# Fitting a minibinder to the loops and helices of XisI

The site on the bacterial protein XisI poses a mixed chemical problem. Acidic side chains and exposed backbone groups, which need water or polar partners, lie close to aromatic and aliphatic side chains that favor burial. A binder, here a helical miniprotein of 71 residues, has to accommodate both kinds of surface with a single fold. Every structure and binding effect described here is computed, and none has been measured.

Target sequence: MDRLDLYRDLIQQVLSEFADWANSSPSQESEMICLFDEKRDHYLVLRARWGEYRCMQGAQIFVRIRNGKIWIEEDWTEDGIVTDLLEAGISEEEIVLGFQPPEMRQLTDFAVI

Starting binder sequence: MTEKEREELVKSIIEESPLSEEKKEEIFEAYLYGRYGHNRELRKIFSSPDEEKVKEAAEIFKKWLEERAKQ

Predicted complex (target, then binder):
Amino acid sequence: MDRLDLYRDLIQQVLSEFADWANSSPSQESEMICLFDEKRDHYLVLRARWGEYRCMQGAQIFVRIRNGKIWIEEDWTEDGIVTDLLEAGISEEEIVLGFQPPEMRQLTDFAVI
Amino acid sequence: MTEKEREELVKSIIEESPLSEEKKEEIFEAYLYGRYGHNRELRKIFSSPDEEKVKEAAEIFKKWLEERAKQ
């Protein structure tokens, strides 16, 4: 399996498992919607709250593949989605914390670009 | 540097920022409890035993908060 095809599968698996877990809550205050575009390598979990007068939406998790690496652009999960990606077998050097300024990325064990 | 000293450093950076008091409280609470992936990774950097890394991160964090305040 091509390295990027493996990443695509792992990203979609990890994000889908998060969404399924979050949607199983009996509170039902919000819905986690997976929106995956494999052609452009954009992987979004949208958090949607459906109210009578307004719909409130935001990125719960936004991951994409850029220049052969996995960019975490948004991560509003309590425990951090990075942990799940590492447990799935993706190494730190293949992950960029896109939500951090580039100078801060140099202080982590993750890739800078 | 002790963990308490690191927490006081982070608190002082947030307090000195031009952010609103409500935003300062939100950011510091999220930092303390490692909530959200954004803050979990930031907390890991500040927990490093490498004091030069911590000092560098403090300067970068200060700049980052200043930029956020312009929005």

Each candidate is made from the incumbent, the best design so far, and compared with it. Substitutions are always in the binder, and target residues are identified as such.

## Helices 3 and 4 opposite target M104 and L107

The first candidate carries L42->A/I45->F in helix 3, and computed binding goes down sharply. In the starting design, L42 rests on target M104, while I45 lies against target M104, L107 and T108. The candidate cannot be placed reliably on the target. Shrinking one side chain while enlarging its neighbor may spoil their joint fit, but the two effects cannot be separated.

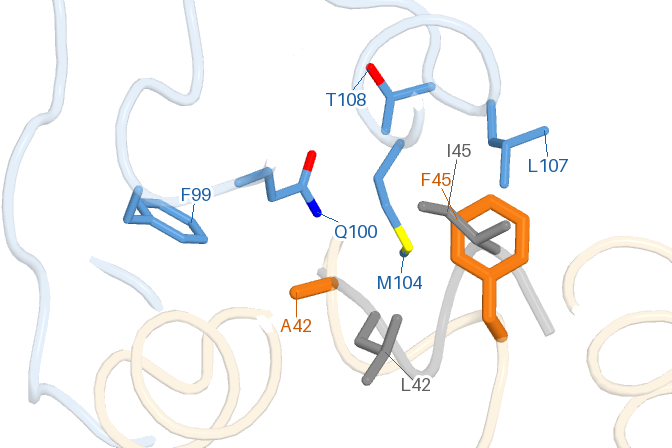
L42->A/I45->F near target M104, L107 and T108, with old side chains in gray, new ones in orange and target residues in blue. Only one of the repeated predictions is pictured each time, with dashes for its possible hydrogen bonds; a bond that most other predictions lack is treated as absent in the text.

With L42->V alone, computed binding goes down. Again no dependable bound arrangement emerges. Valine is hydrophobic but, like alanine, shorter than leucine, so reaching target M104 plausibly takes leucine's length.

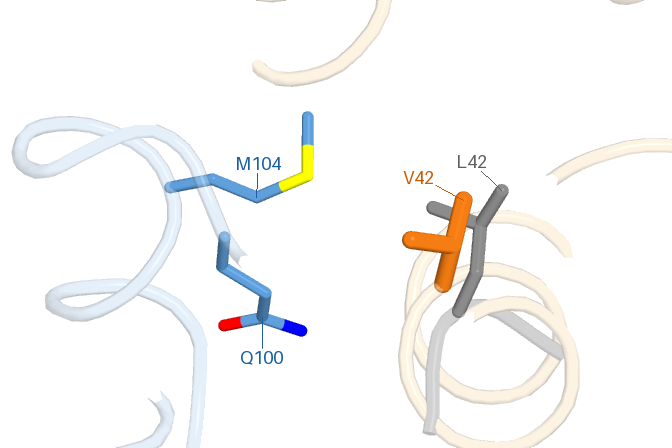
L42->V beside target Q100 and M104.

Computed binding goes down with A57->G in helix 4. A57 only grazes target M104 and L107, yet without its methyl group the binder's placement becomes uncertain. Glycine favors helices much less than alanine does, so the cost may come from a looser helix 4.

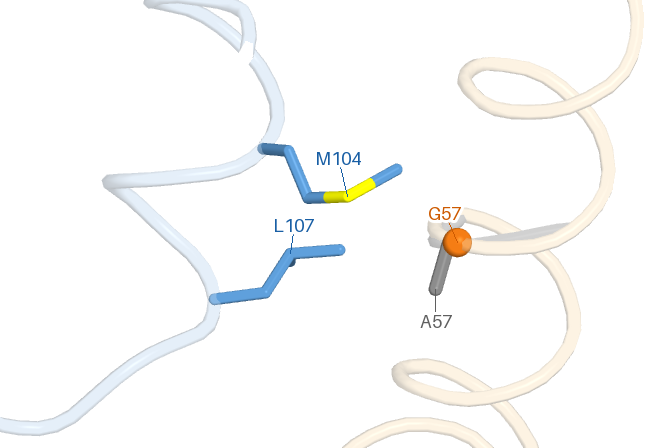
A57->G with target M104 and L107.

The pair I13->V/E56->K makes computed binding go up, and this candidate becomes the incumbent. Position 13, in helix 1, has no lasting contact with the target before or after. In helix 4, E56 leans on target L107, which K56 only brushes. Elsewhere, binder W64 gains contact with target Q100 and M104, while binder K53 loses its hydrogen bond to the backbone of target L107. Lysine might suit this acidic target better than glutamate, but neither substitution is tested alone.

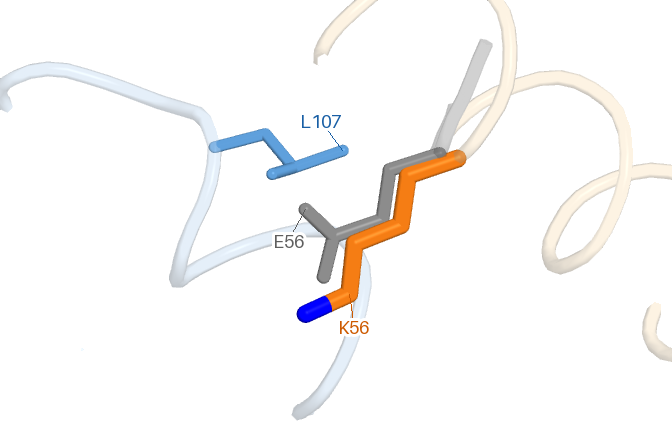
E56->K next to target L107.

## Helix 3 and its approach, from target W76 to T108

For Y33->G/N39->Y, computed binding goes up, so both substitutions join the incumbent. Position 33, in helix 2, makes no sustained target contact as either residue. In helix 3, Y39 lightly touches target W76, where N39 has no regular partner. Binder I60 gains target P101, but binder G37 loses its backbone hydrogen bond with target T77, and binder W64 gives up target Q100 and M104. This mixed exchange does not clearly explain the gain.

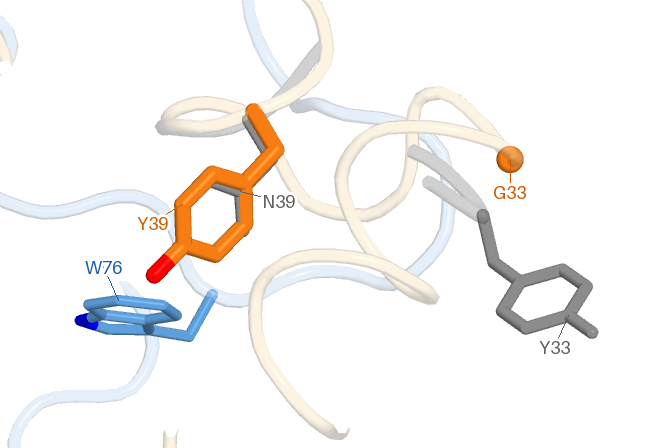
Y33->G/N39->Y, shown with target W76.

The next candidate makes I45->Q, and computed binding goes down a long way. Glutamine stays against target M104 and T108 and adds hydrogen bonds to target Q100 and the backbone of target M104, but it loses target L107. An amide must give up bonds to water as it enters an interface, so the new hydrogen bonds probably do not repay the loss of isoleucine's nonpolar packing.

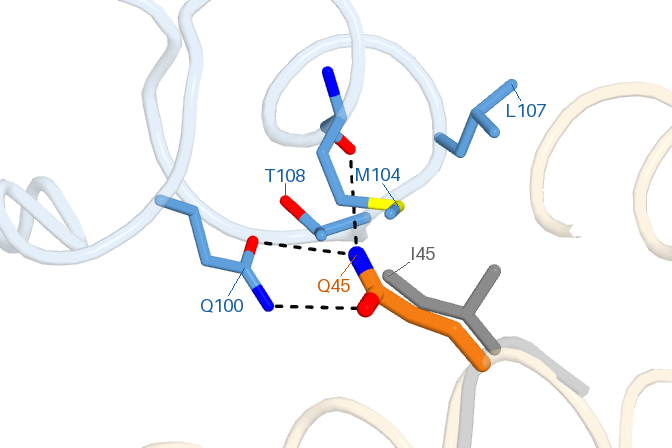
I45->Q among target Q100, M104, L107 and T108.

At the start of helix 3, G37->N sends computed binding down. G37 forms a hydrogen bond with target D75, backbone to backbone. N37 replaces this with a different hydrogen bond to the same residue and meets target G80 and F99, while binder R40 gains a bond to the backbone of target E78. The added contacts do not account for a decline. Glycine may permit a close approach or a backbone shape that asparagine disturbs.

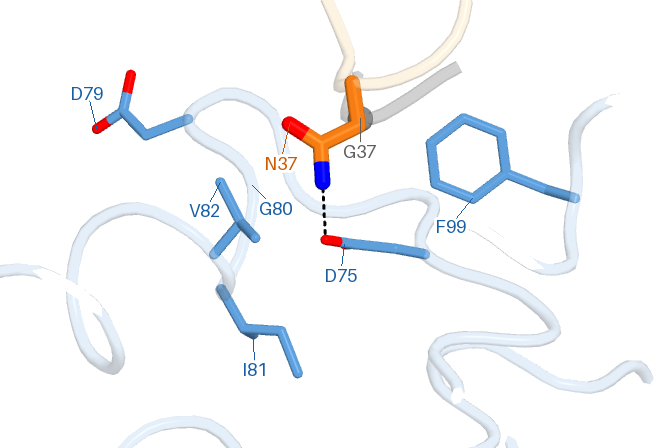
G37->N with target D75, G80, F99 and nearby residues.

## Helix 4 opposite target P101

Computed binding goes down steeply for I60->Q/W64->F. In the incumbent, I60 spans target P101, E103 and M104, and W64 also sits on target P101. Q60 retains only target E103 and M104, and the smaller F64 scarcely reaches the proline. Both substitutions withdraw nonpolar surface from its ring, a likely cost that cannot be divided between them.

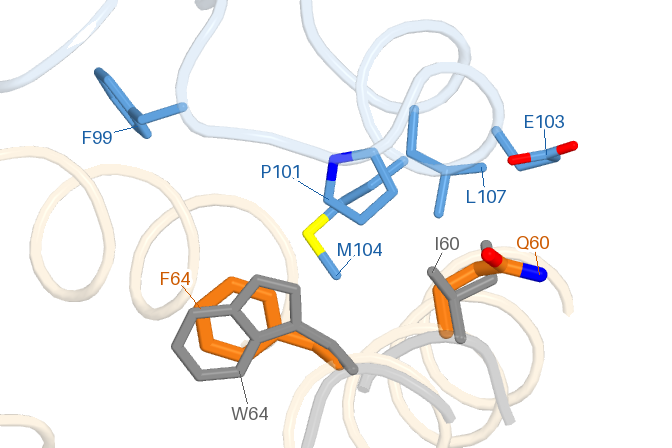
I60->Q/W64->F around target P101, E103 and M104.

With Y39->F/I60->V, computed binding goes down. F39, lacking tyrosine's hydroxyl, loses the light touch on target W76. V60, a carbon smaller than isoleucine, keeps target E103 and M104 but loses target P101. Either loss could matter, and a new salt bridge between binder K63 and target E103 does not rescue the candidate.

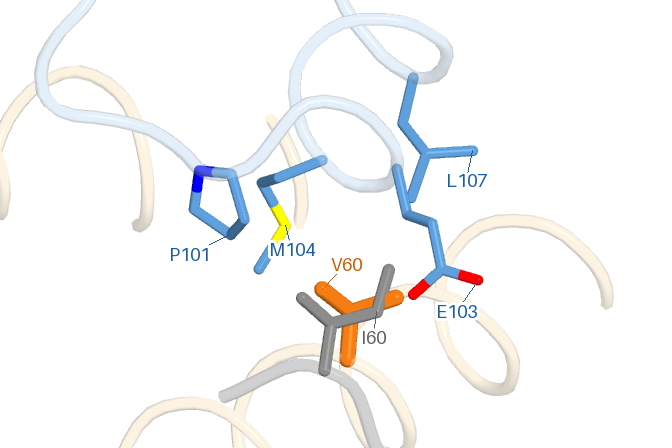
I60->V facing target P101, E103, M104 and L107.

## Helix 3 and its neighbors across target L97 to T108

The candidate Y36->N/E41->D alters helix 3 and the loop before it, and computed binding goes down. N36 preserves tyrosine's contact with target W76 and its backbone hydrogen bond with target E78. E41 lies across target L97 and F99, whereas the shorter D41 reaches only the leucine. Binder I60 also loses target P101, although binder G37 and H38 gain hydrogen bonds along target D75 to T77. Lost packing may outweigh those bonds, but neither substitution is isolated.

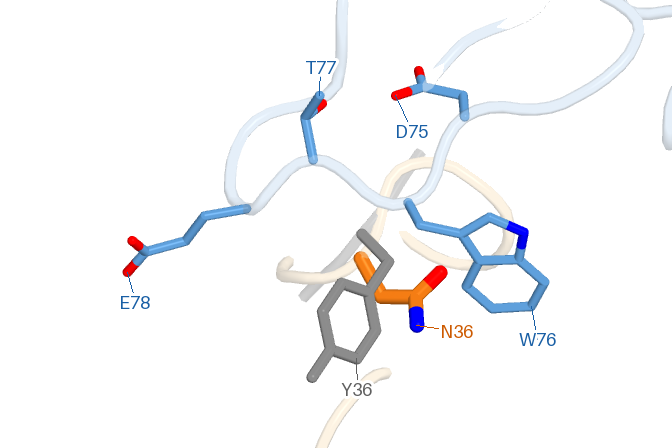
Y36->N alongside target D75, W76, T77 and E78.

When the substitution is I45->L, computed binding goes down. Leucine holds target M104 and L107 but loses target T108, while binder K53 recovers its hydrogen bond to the backbone of target L107. Leucine and isoleucine are isomers, so the result suggests that this spot is sensitive to where the side chain branches.

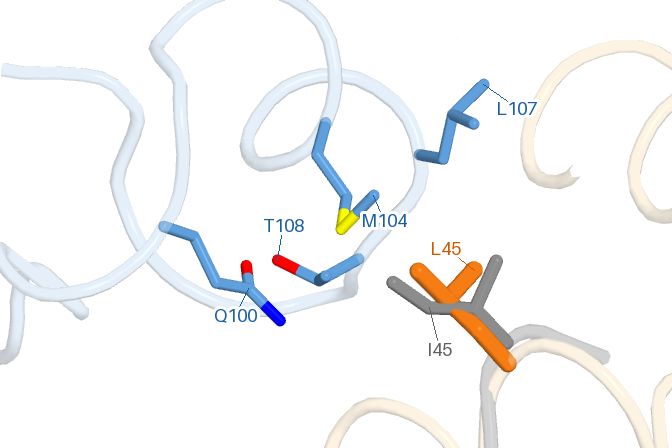
I45->L with target Q100, M104, L107 and T108.

Combining Y39->M/E41->R makes computed binding go down sharply. M39 loses the glancing contact with target W76. R41 keeps target L97 and F99 and extends to target V82 and F110. Binder G37 regains its backbone bond with target T77, and binder K63 forms a salt bridge with target E103. These additions may conceal a penalty for bringing arginine's charge among hydrophobic side chains.

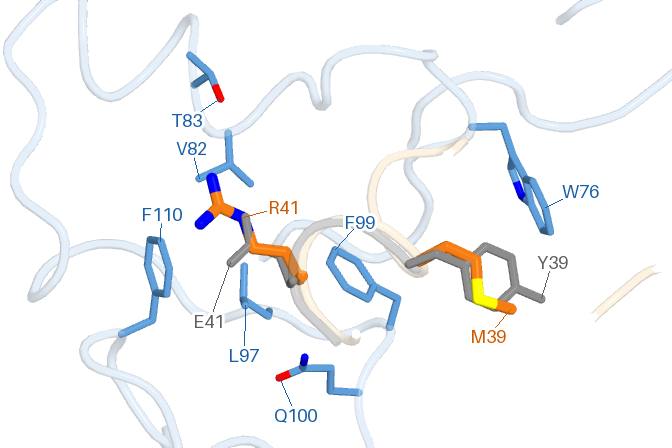
Y39->M/E41->R with target W76, V82, L97, F99 and F110.

For E41->R alone, computed binding goes down, though less than with the pair. Arginine again adds target V82 and F110 to glutamate's partners, consistent with a charged group reaching too far into a nonpolar patch. The comparison also suggests that Y39->M carries its own cost, at least alongside R41.

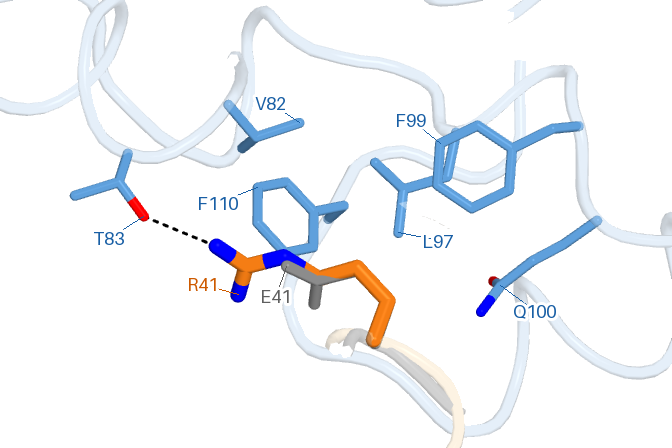
E41->R amid target V82, L97, F99 and F110.

Computed binding goes down heavily with I45->F/I60->V. The incumbent's isoleucines flank target M104, with I45 extending to target T108 and I60 to target P101, but this candidate has no trustworthy bound structure to compare. Both candidates containing F45 behave this way, hinting that the ring is too bulky, although each also carries another substitution.

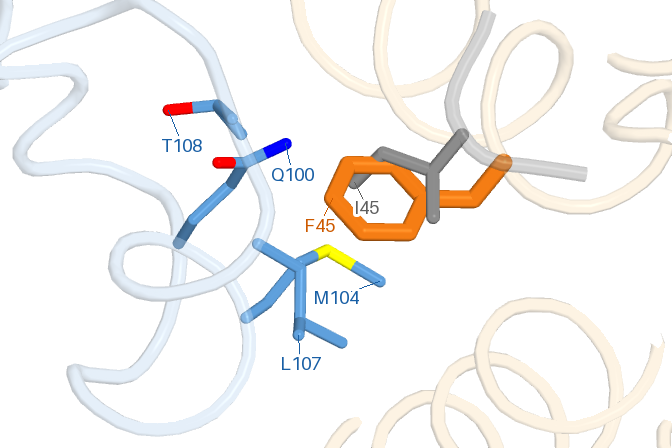
I45->F near target Q100, M104, L107 and T108.

Under Y36->W/E41->S, computed binding goes down by a wide margin. W36 keeps the backbone bond with target E78 and broadens its packing from target W76 to include target T77 and E78. S41 forms a hydrogen bond with target Q100 but leaves target L97 and F99. Together with the D41 candidate, this suggests that glutamate's methylene groups supply useful packing, though tryptophan could share the blame.

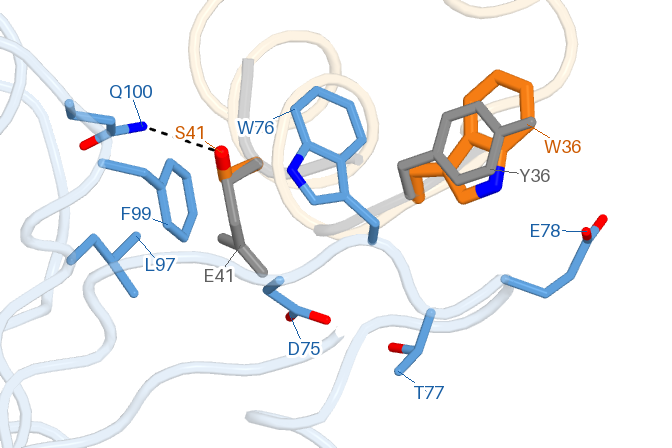
Y36->W/E41->S with target W76, T77, E78, L97, F99 and Q100.

## Around the rings of target P101, W76 and F99

In helix 4, I60->Y drives computed binding far down. Tyrosine keeps target E103 and M104 but trades target P101 for target L107. Glutamine and valine also miss the proline wherever their contacts can be read, which supports the inference that isoleucine's shape is well suited to covering it.

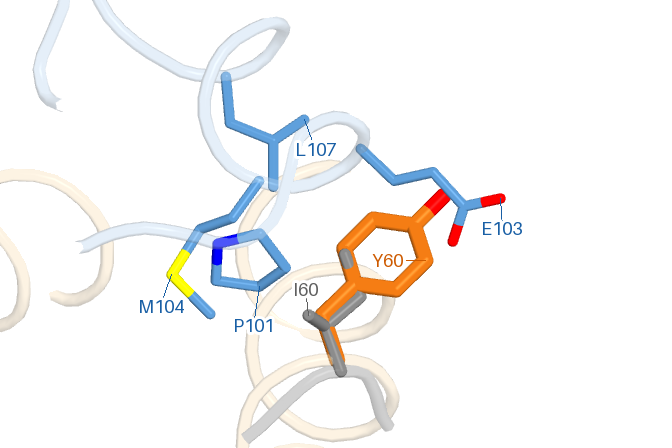
I60->Y opposite target P101, E103, M104 and L107.

With H38->P in helix 3, computed binding goes up, and the candidate becomes the incumbent. H38 forms hydrogen bonds with target E74 and the backbone of target D75, and rests against target D75, W76 and F99. Proline keeps only the aromatic partners. Meanwhile binder Y36 gains packing against target T77, and binder W64 regains target Q100 and M104. Proline is often tolerated in a helix's first turn, where it may steady the backbone while offering a nonpolar ring to the target.

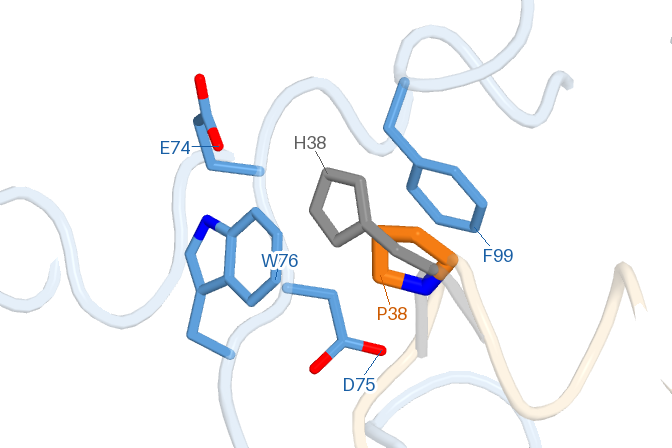
H38->P beside target E74, D75, W76 and F99.

## The whole interface

The best design overall carries I13->V/Y33->G/H38->P/N39->Y/E56->K. Relative to the start, its computed binding goes up greatly, and its interface is predicted with confidence.

Final binder sequence: MTEKEREELVKSVIEESPLSEEKKEEIFEAYLGGRYGPYRELRKIFSSPDEEKVKKAAEIFKKWLEERAKQ

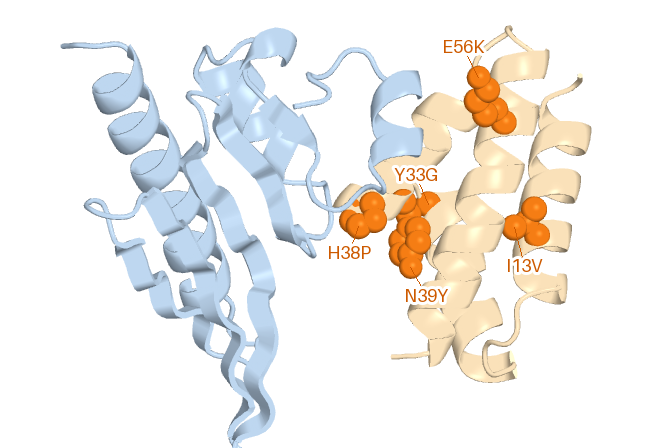
The final complex, with the target in pale blue, the binder in pale orange and side chains that differ from the start as orange spheres.

Along target D75 to D79, the predictions favor close backbone pairing. Binder Y36 bonds to the backbone of target T77 and E78, and binder G37 to that of target D75. Beside them, binder R35 forms a salt bridge with target E78 and binder R40 bonds to the backbone of target D79, though neither arginine is varied. Glycine is preferred to asparagine at binder position 37, and proline to histidine at 38, against target W76 and F99. Tyrosine looks preferable at 39, but that position only changes alongside others.

Across target L97 to T108, the predictions favor closely fitted nonpolar packing. Binder E41 offers a medium-length chain to target L97 and F99. Binder L42, I45 and I60 surround target M104 with branched aliphatic groups, binder I60 and the large aromatic W64 cover target P101, and alanine is preferred to glycine at binder position 57.

The predictions argue against shortening binder position 42, placing arginine or probably a short side chain at 41, and exchanging either isoleucine for a polar, aromatic or differently branched residue. On this target, they favor preserving that fit over adding hydrogen bonds or salt bridges at its expense.